# Reviewing a minibinder against a Bacillota lipoyl-binding domain

An isoleucine ends the target chain, offering a branched hydrocarbon side chain next to the polar backbone of the terminus. It lies at one side of a site that runs across a nonpolar patch to a pair of glutamates. The target is a lipoyl-binding domain-containing protein from Bacillota, possibly one domain of it, and the binder is a helical miniprotein of 67 residues. All structures and binding effects described here are computed, not measured.

Target sequence: MAKVINMPKMGEAMEEGQIVSWMYEEGQTVEKGEPLFEIMTDKSTMEFPCPESGTLLKILVECNEDYDCGTPICIIGAAGEDISDLI

Starting binder: SPAMAELAREIRGEWDGFEAFLKEEYGINASREGFEEALEMEGEEQERKYLLYKVLFKNYKKAKAAQ

This is the structural model for those sequences.
């Protein structure tokens, strides 16, 4: 089943975040616990670990742009998994 | 909320283009009925749906502007 990964809230006061870079491209296999993307916080850039193993099906955001915490940023699932009913 | 109402107004005004974009870029089958139903939700599920529509619509506007 495809999983929607959301912009993490890295601190209680954080309301928006930016993805600086992705460690993977769409279509690549990702491993739970491995760095998935770099996220910009108030003070620094840090790597965020992949929460699910699977295939990185879609990236939904642009790097270096502000998005509210909780915003869907990517979809992880089985290779070729249909996401037609995501919405 | 005022932000949600504004987003909904924009999406309604461009629904056909937005629907086509979702199909073409993501393979997502959206319906006007499903969208309106999402607006009537409450709590965390509504906020999650709102943020999903917001990011997808932002991508649509970027794609449209690049034409």
């Amino acid at each position: 089943m495809a999983k929607v990964i959301n912009m993490p809230k890295m601190g209680e006061a954080m309301e928006e975040g930016q993805i600086v870079s992705w460690m993977y491209e769409e279509g690549q296999t990702v491993e739970k616990g491995e760095p998935l993307f770099e996220i910009m916080t108030d003070k620094s850039t840090m790597e965020f670990p992949c929460p699910e193993s699977g295939t990185l099906l879609k990236i939904l955001v642009e790097c270096n742009e502000d998005y509210d915490c909780g915003t869907p940023i990517c979809i992880i699932g089985a290779a070729g998994e249909d996401i037609s009913d995501l919405i | 909320s005022p932000a949600m109402a504004e987003l909904a107004r924009e999406i309604r005004g461009e629904w056909d283009g937005f629907e086509a974009f979702l199909k073409e870029e993501y393979g997502i089958n959206a319906s006007r009925e499903g969208f309106e139903e999402a607006l009537e939700m409450e709590g965390e599920e509504q906020e999650r749906k709102y943020l999903l529509y917001k990011v997808l619509f932002k991508n649509y506007k970027k794609a449209k502007a690049a034409q």

At the start, binder I28, L52 and Y53 gather around that isoleucine, target I87. The binder's third helix crosses target T71 and P72 and reaches E62 and E65, while its first helix meets target K58 and L60. Each variant is built on, and compared with, the working design, meaning the best one so far.

## K58→V/K62→H

With K58→V/K62→H, computed binding stays about level. Both lysines, on the binder's third helix, form salt bridges with target E65. Valine keeps no stable contact, and histidine only grazes target E62. The bridges appear dispensable here, although new contacts between binder K49 and target I87 may offset their loss. Neither mutation is kept.

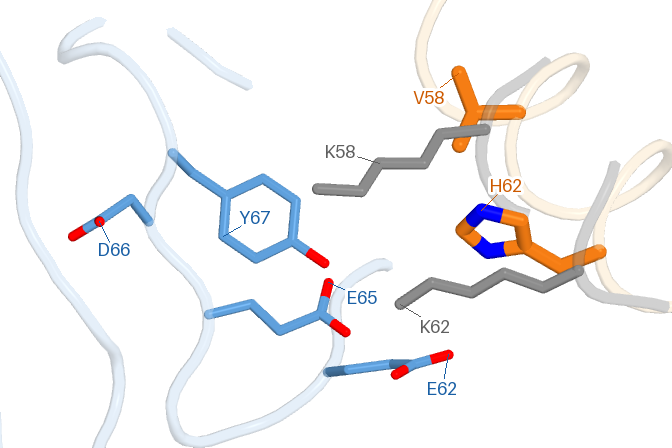
K58→V/K62→H beside target E62, E65 and Y67, with old side chains in gray, new ones in orange and target residues in blue. The close-ups each come from a single predicted structure, whose polar contacts are dashed; some don't hold up in repeat predictions, and the text doesn't count them.

## L52→I

L52→I sends computed binding down. Either side chain at this third-helix position rests against target P72 and I87, so its contact partners do not explain the loss. Isoleucine branches closer to the backbone, which may suit the helix or the local packing less well. Leucine stays.

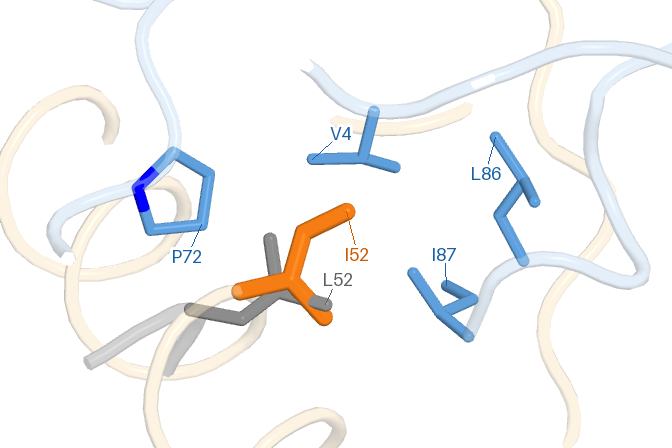
L52→I among target V4, P72, L86 and I87.

## Y53→F

Computed binding also goes down with Y53→F. Both rings reach from the third helix to target I87, and they differ only by a hydroxyl with no identified hydrogen bond to the target. Elsewhere, binder K58 loses contact with target Y67, but the cause of the decline is unclear. Tyrosine is retained.

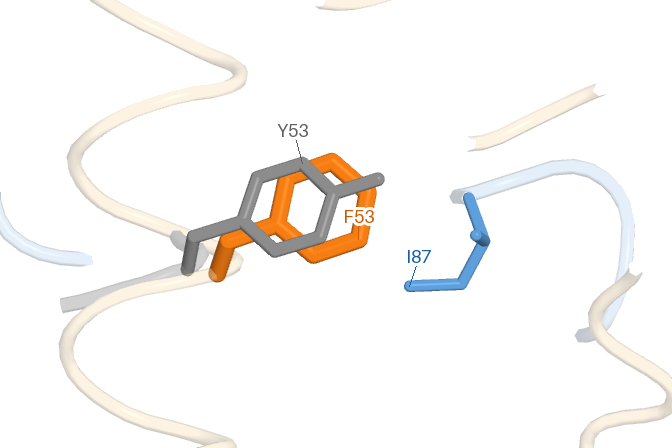
Y53→F next to target I87.

## Y26→F/K58→M

Y26→F/K58→M leaves computed binding essentially unchanged. On the first helix, phenylalanine lies against target K58 and L60 just as tyrosine does. Methionine at binder position 58 preserves the contact with target Y67 and gives up the salt bridge to E65, again suggesting that this bridge adds little. The pair is not adopted.

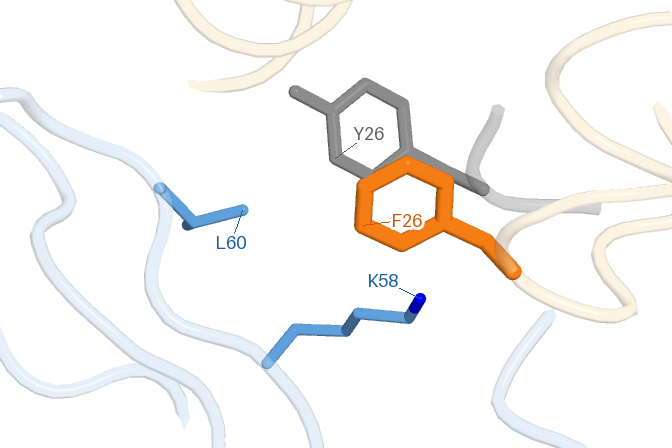
Binder Y26→F beside target K58 and L60.

## L51→I/V55→A

Computed binding drops steeply with L51→I/V55→A, and the binder can no longer be placed reliably. In the working design, L51 covers target G70 and T71, and V55 covers target Y67 and T71. Alanine may leave a gap beneath the third helix, or isoleucine may fit poorly, but their effects cannot be separated. Both are discarded.

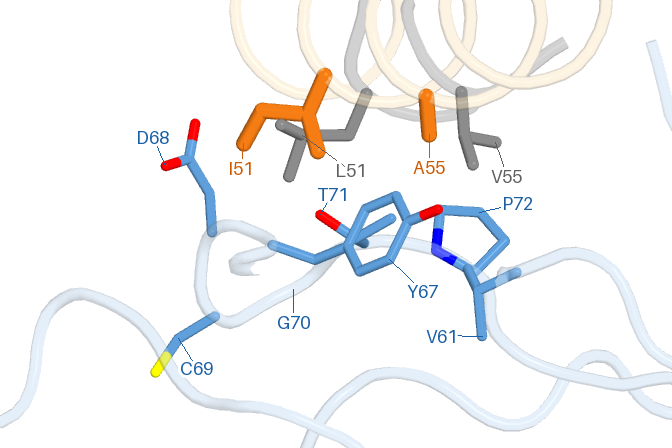
L51→I/V55→A near target Y67, G70, T71 and P72.

## K62→R

Computed binding goes up with K62→R. Near the end of the third helix, lysine touches target E62 but forms a salt bridge only with E65. Arginine bridges to both, plausibly because its broad guanidinium group can serve two carboxylates at once. In the binder's loop, I28 trades target L86 for S84, while binder K49 gains a hydrogen bond to the backbone of target I87. R62 enters the working design.

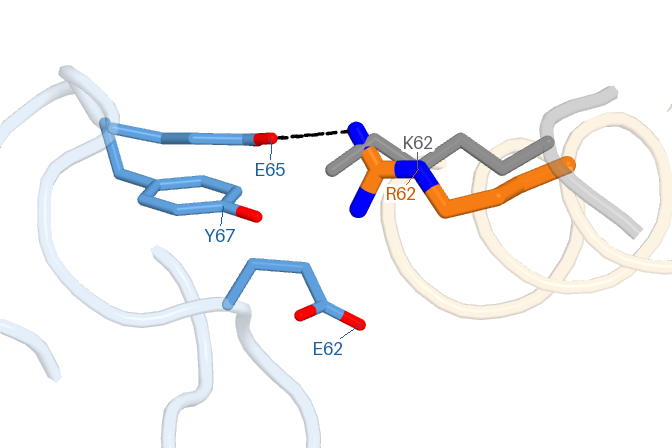
K62→R with target E62, E65 and Y67.

## G27→N

G27→N raises computed binding again. This position, in the loop after the first helix, only brushes target D82 and S84 before and after, so direct contacts offer no explanation. An effect on the loop's preferred shape is possible. N27 is carried forward with R62.

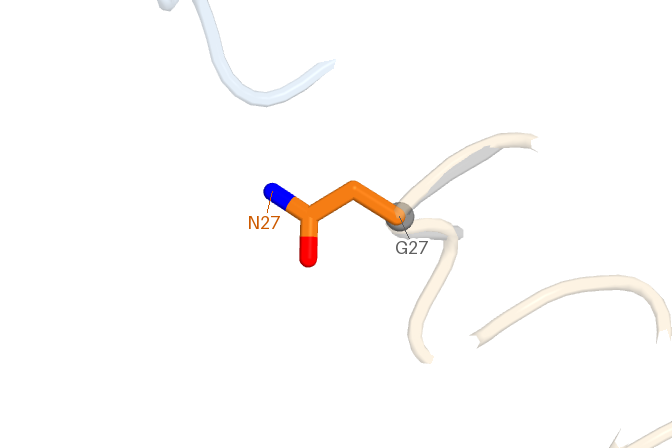
G27→N in the binder's loop, with no target residue near enough to be shown.

## R62→S

R62→S takes computed binding far down. Serine is short and uncharged, and it loses both salt bridges to target E62 and E65 without forming a lasting replacement. Histidine is tolerated in place of lysine in the earlier double mutation, so the likely lesson is that arginine suits this glutamate pair especially well, rather than that a charge is always required. R62 remains.

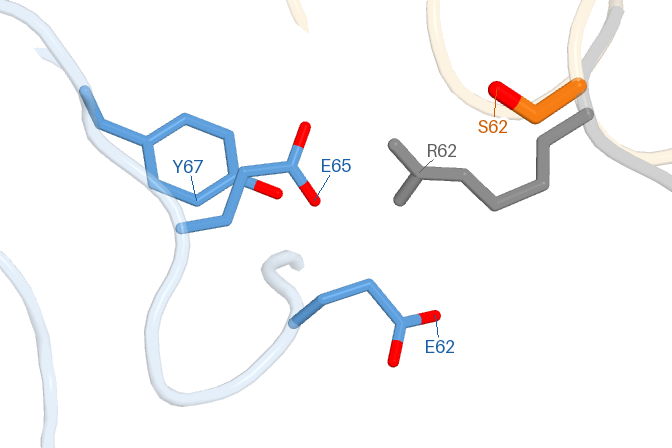
R62→S facing target E62, E65 and Y67.

## I28→N/L52→S

A large fall in computed binding follows I28→N/L52→S, and no dependable bound arrangement emerges. Binder I28 ordinarily meets target I83, S84 and I87, while binder L52 meets target P72, L86 and I87. Making both polar probably strips away the hydrophobic cover around the target's terminus, though this variant cannot apportion the loss. The working design keeps both original residues.

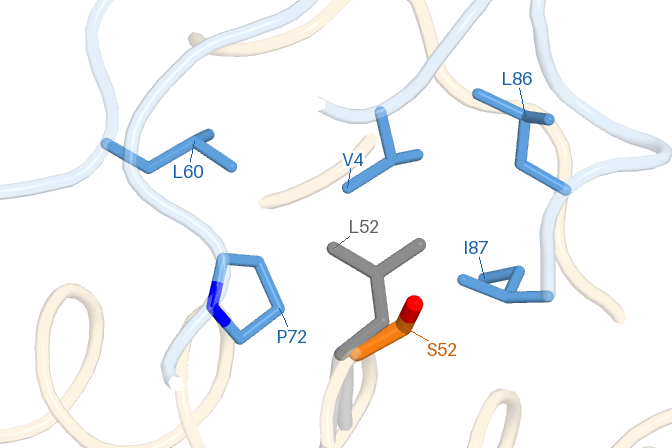
L52→S, overlaid on the earlier design's pose, near target V4, L60, P72, L86 and I87.

## P2→N/L51→K

With P2→N/L51→K, computed binding rises. Position 2, at the start of the first helix, has no persistent target contact in either form. Binder L51 by now lies against target P72, and lysine does the same, presumably through its hydrocarbon stem. Its charge may suit this acidic target, but no new salt bridge appears and neither mutation can be credited alone. Both join the working design.

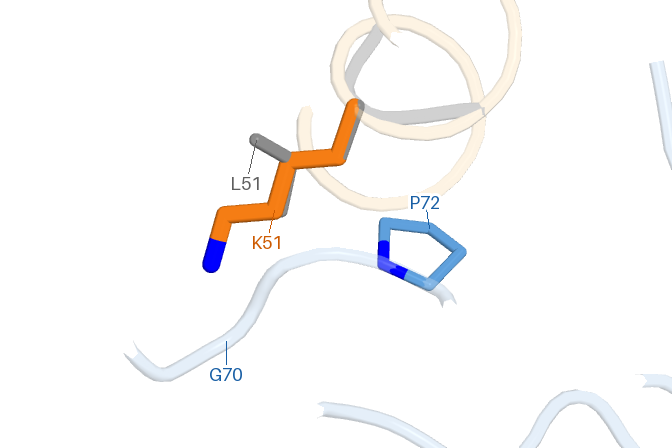
L51→K beside target G70 and P72.

## I28→E

I28→E lowers computed binding sharply, leaving the binder's placement uncertain. The loop isoleucine normally nestles among target I83, S84 and I87. Glutamate would bring a carboxylate into that largely nonpolar spot, where shedding its water is likely to be costly. As a single mutation, it shows that position 28 matters in its own right, and I28 stays.

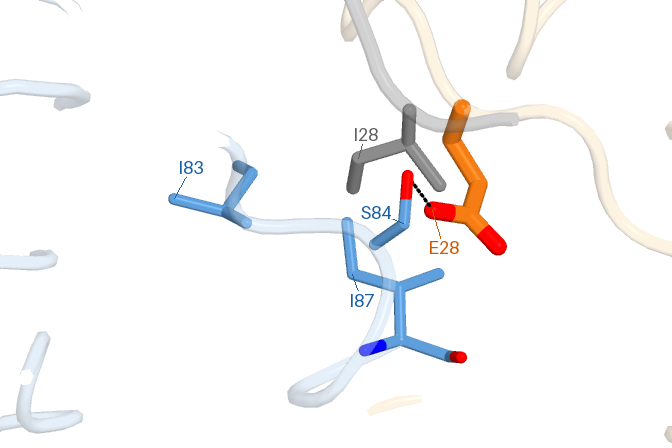
I28→E among target I83, S84 and I87.

## K49→V

Computed binding goes down a long way with K49→V. The third-helix lysine both leans on target I87 and hydrogen-bonds to its backbone. Valine keeps only the nonpolar contact, which suggests that a long side chain with a positive, hydrogen-bonding tip is valuable at the target's terminus. Lysine is kept.

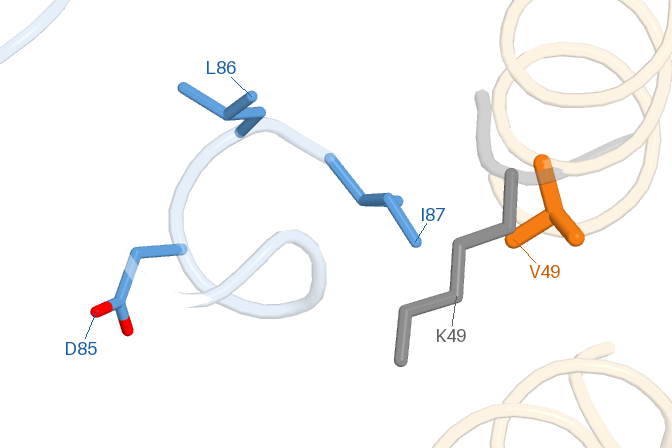
K49→V near target D85, L86 and I87.

## N29→V

N29→V makes no appreciable difference to computed binding. This loop residue hydrogen-bonds to target S84 through its own backbone, and valine does so too, which probably explains the tolerance. The working design continues with N29.

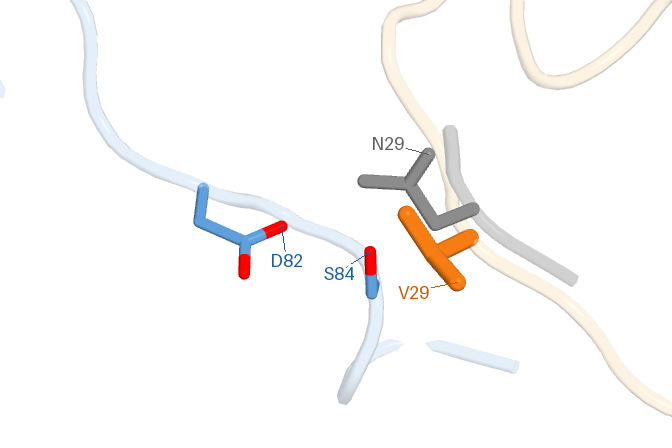
N29→V alongside target D82 and S84.

## L22→S/E25→M

Under L22→S/E25→M, computed binding falls heavily and the complex has no trustworthy geometry. Both positions are on the first helix, where L22 only skims target I87 and E25 makes a backbone hydrogen bond to target K58. Those modest contacts hardly account for the loss. Leucine may support the binder's own fold, but neither mutation is tested alone, and neither is kept.

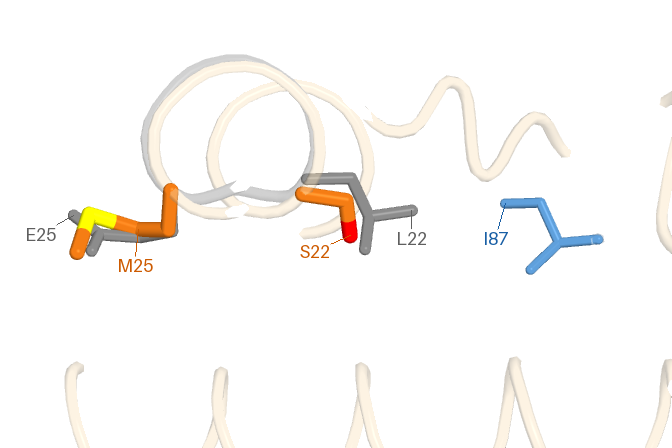
L22→S/E25→M, superimposed on the earlier design's pose, with target I87.

## K58→E

Computed binding holds roughly steady with binder K58→E. The salt bridge to target E65 disappears, and glutamate finds no consistent partner. Together with the valine and methionine variants, this charge reversal suggests that the position contributes little. The lysine is left in place.

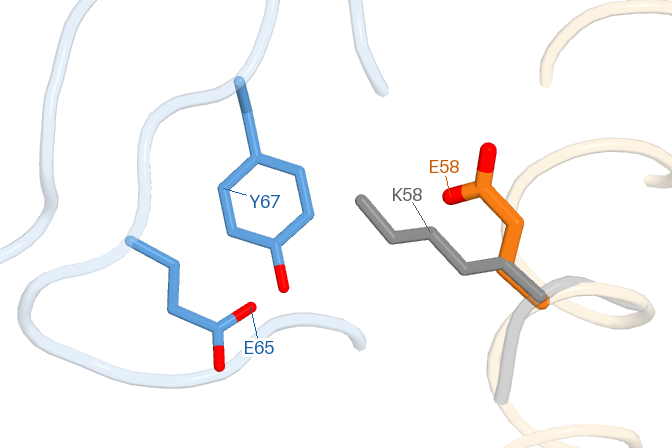
Binder K58→E near target E65 and Y67.

## N59→Y

N59→Y brings computed binding down by a wide margin. The third-helix asparagine hydrogen-bonds to the backbone of target L60. Tyrosine bonds to the backbone of target L60, V61 and E62 and presses against the first two. Its binder neighbours, however, lose contacts: V55 leaves target T71 for L60, K58 loses its bridge to target E65, and R62 no longer packs against target E62. The bulky ring may disturb the seating of the helix by more than its own contacts repay. N59 is retained.

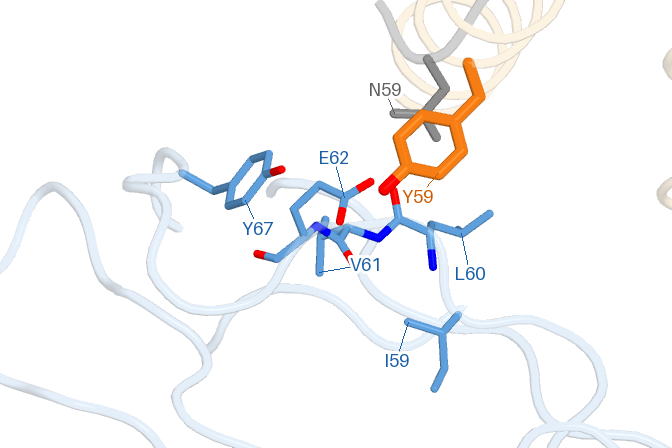
N59→Y beside target L60, V61, E62 and Y67.

## The design with P2→N/G27→N/L51→K/K62→R

The best design overall carries P2→N/G27→N/L51→K/K62→R. Its computed binding is far above that of the starting binder, and its interface is predicted with confidence.

Final binder: SNAMAELAREIRGEWDGFEAFLKEEYNINASREGFEEALEMEGEEQERKYKLYKVLFKNYKRAKAAQ

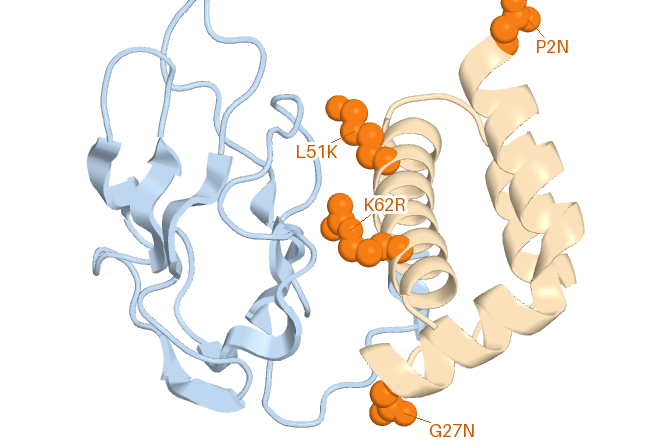
The final complex, with the target in pale blue, the binder in pale orange and side chains that differ from the start as orange spheres.

## What this target wants from a binder

The predictions favor a hydrophobic clasp around target I87, built from binder I28, L52 and Y53, with K49 reaching the terminal backbone. Even conservative substitutions at 52 and 53 reduce computed binding. Across the site, they favor arginine at binder position 62 to span target E62 and E65, and a compact hydrogen-bonding asparagine at 59 for the backbone of target L60. Binder V55, L22 and E25 are worth preserving, although the evidence comes from paired mutations. Binder N27 and the N2/K51 pair are also favored, for reasons the contacts leave open.

Binder positions 29 and 58 offer the most freedom. The predictions argue against a negative charge at 28, polar residues at 28 and 52 together, short side chains at 49 or 62, and a bulky ring at 59, even when it adds contacts.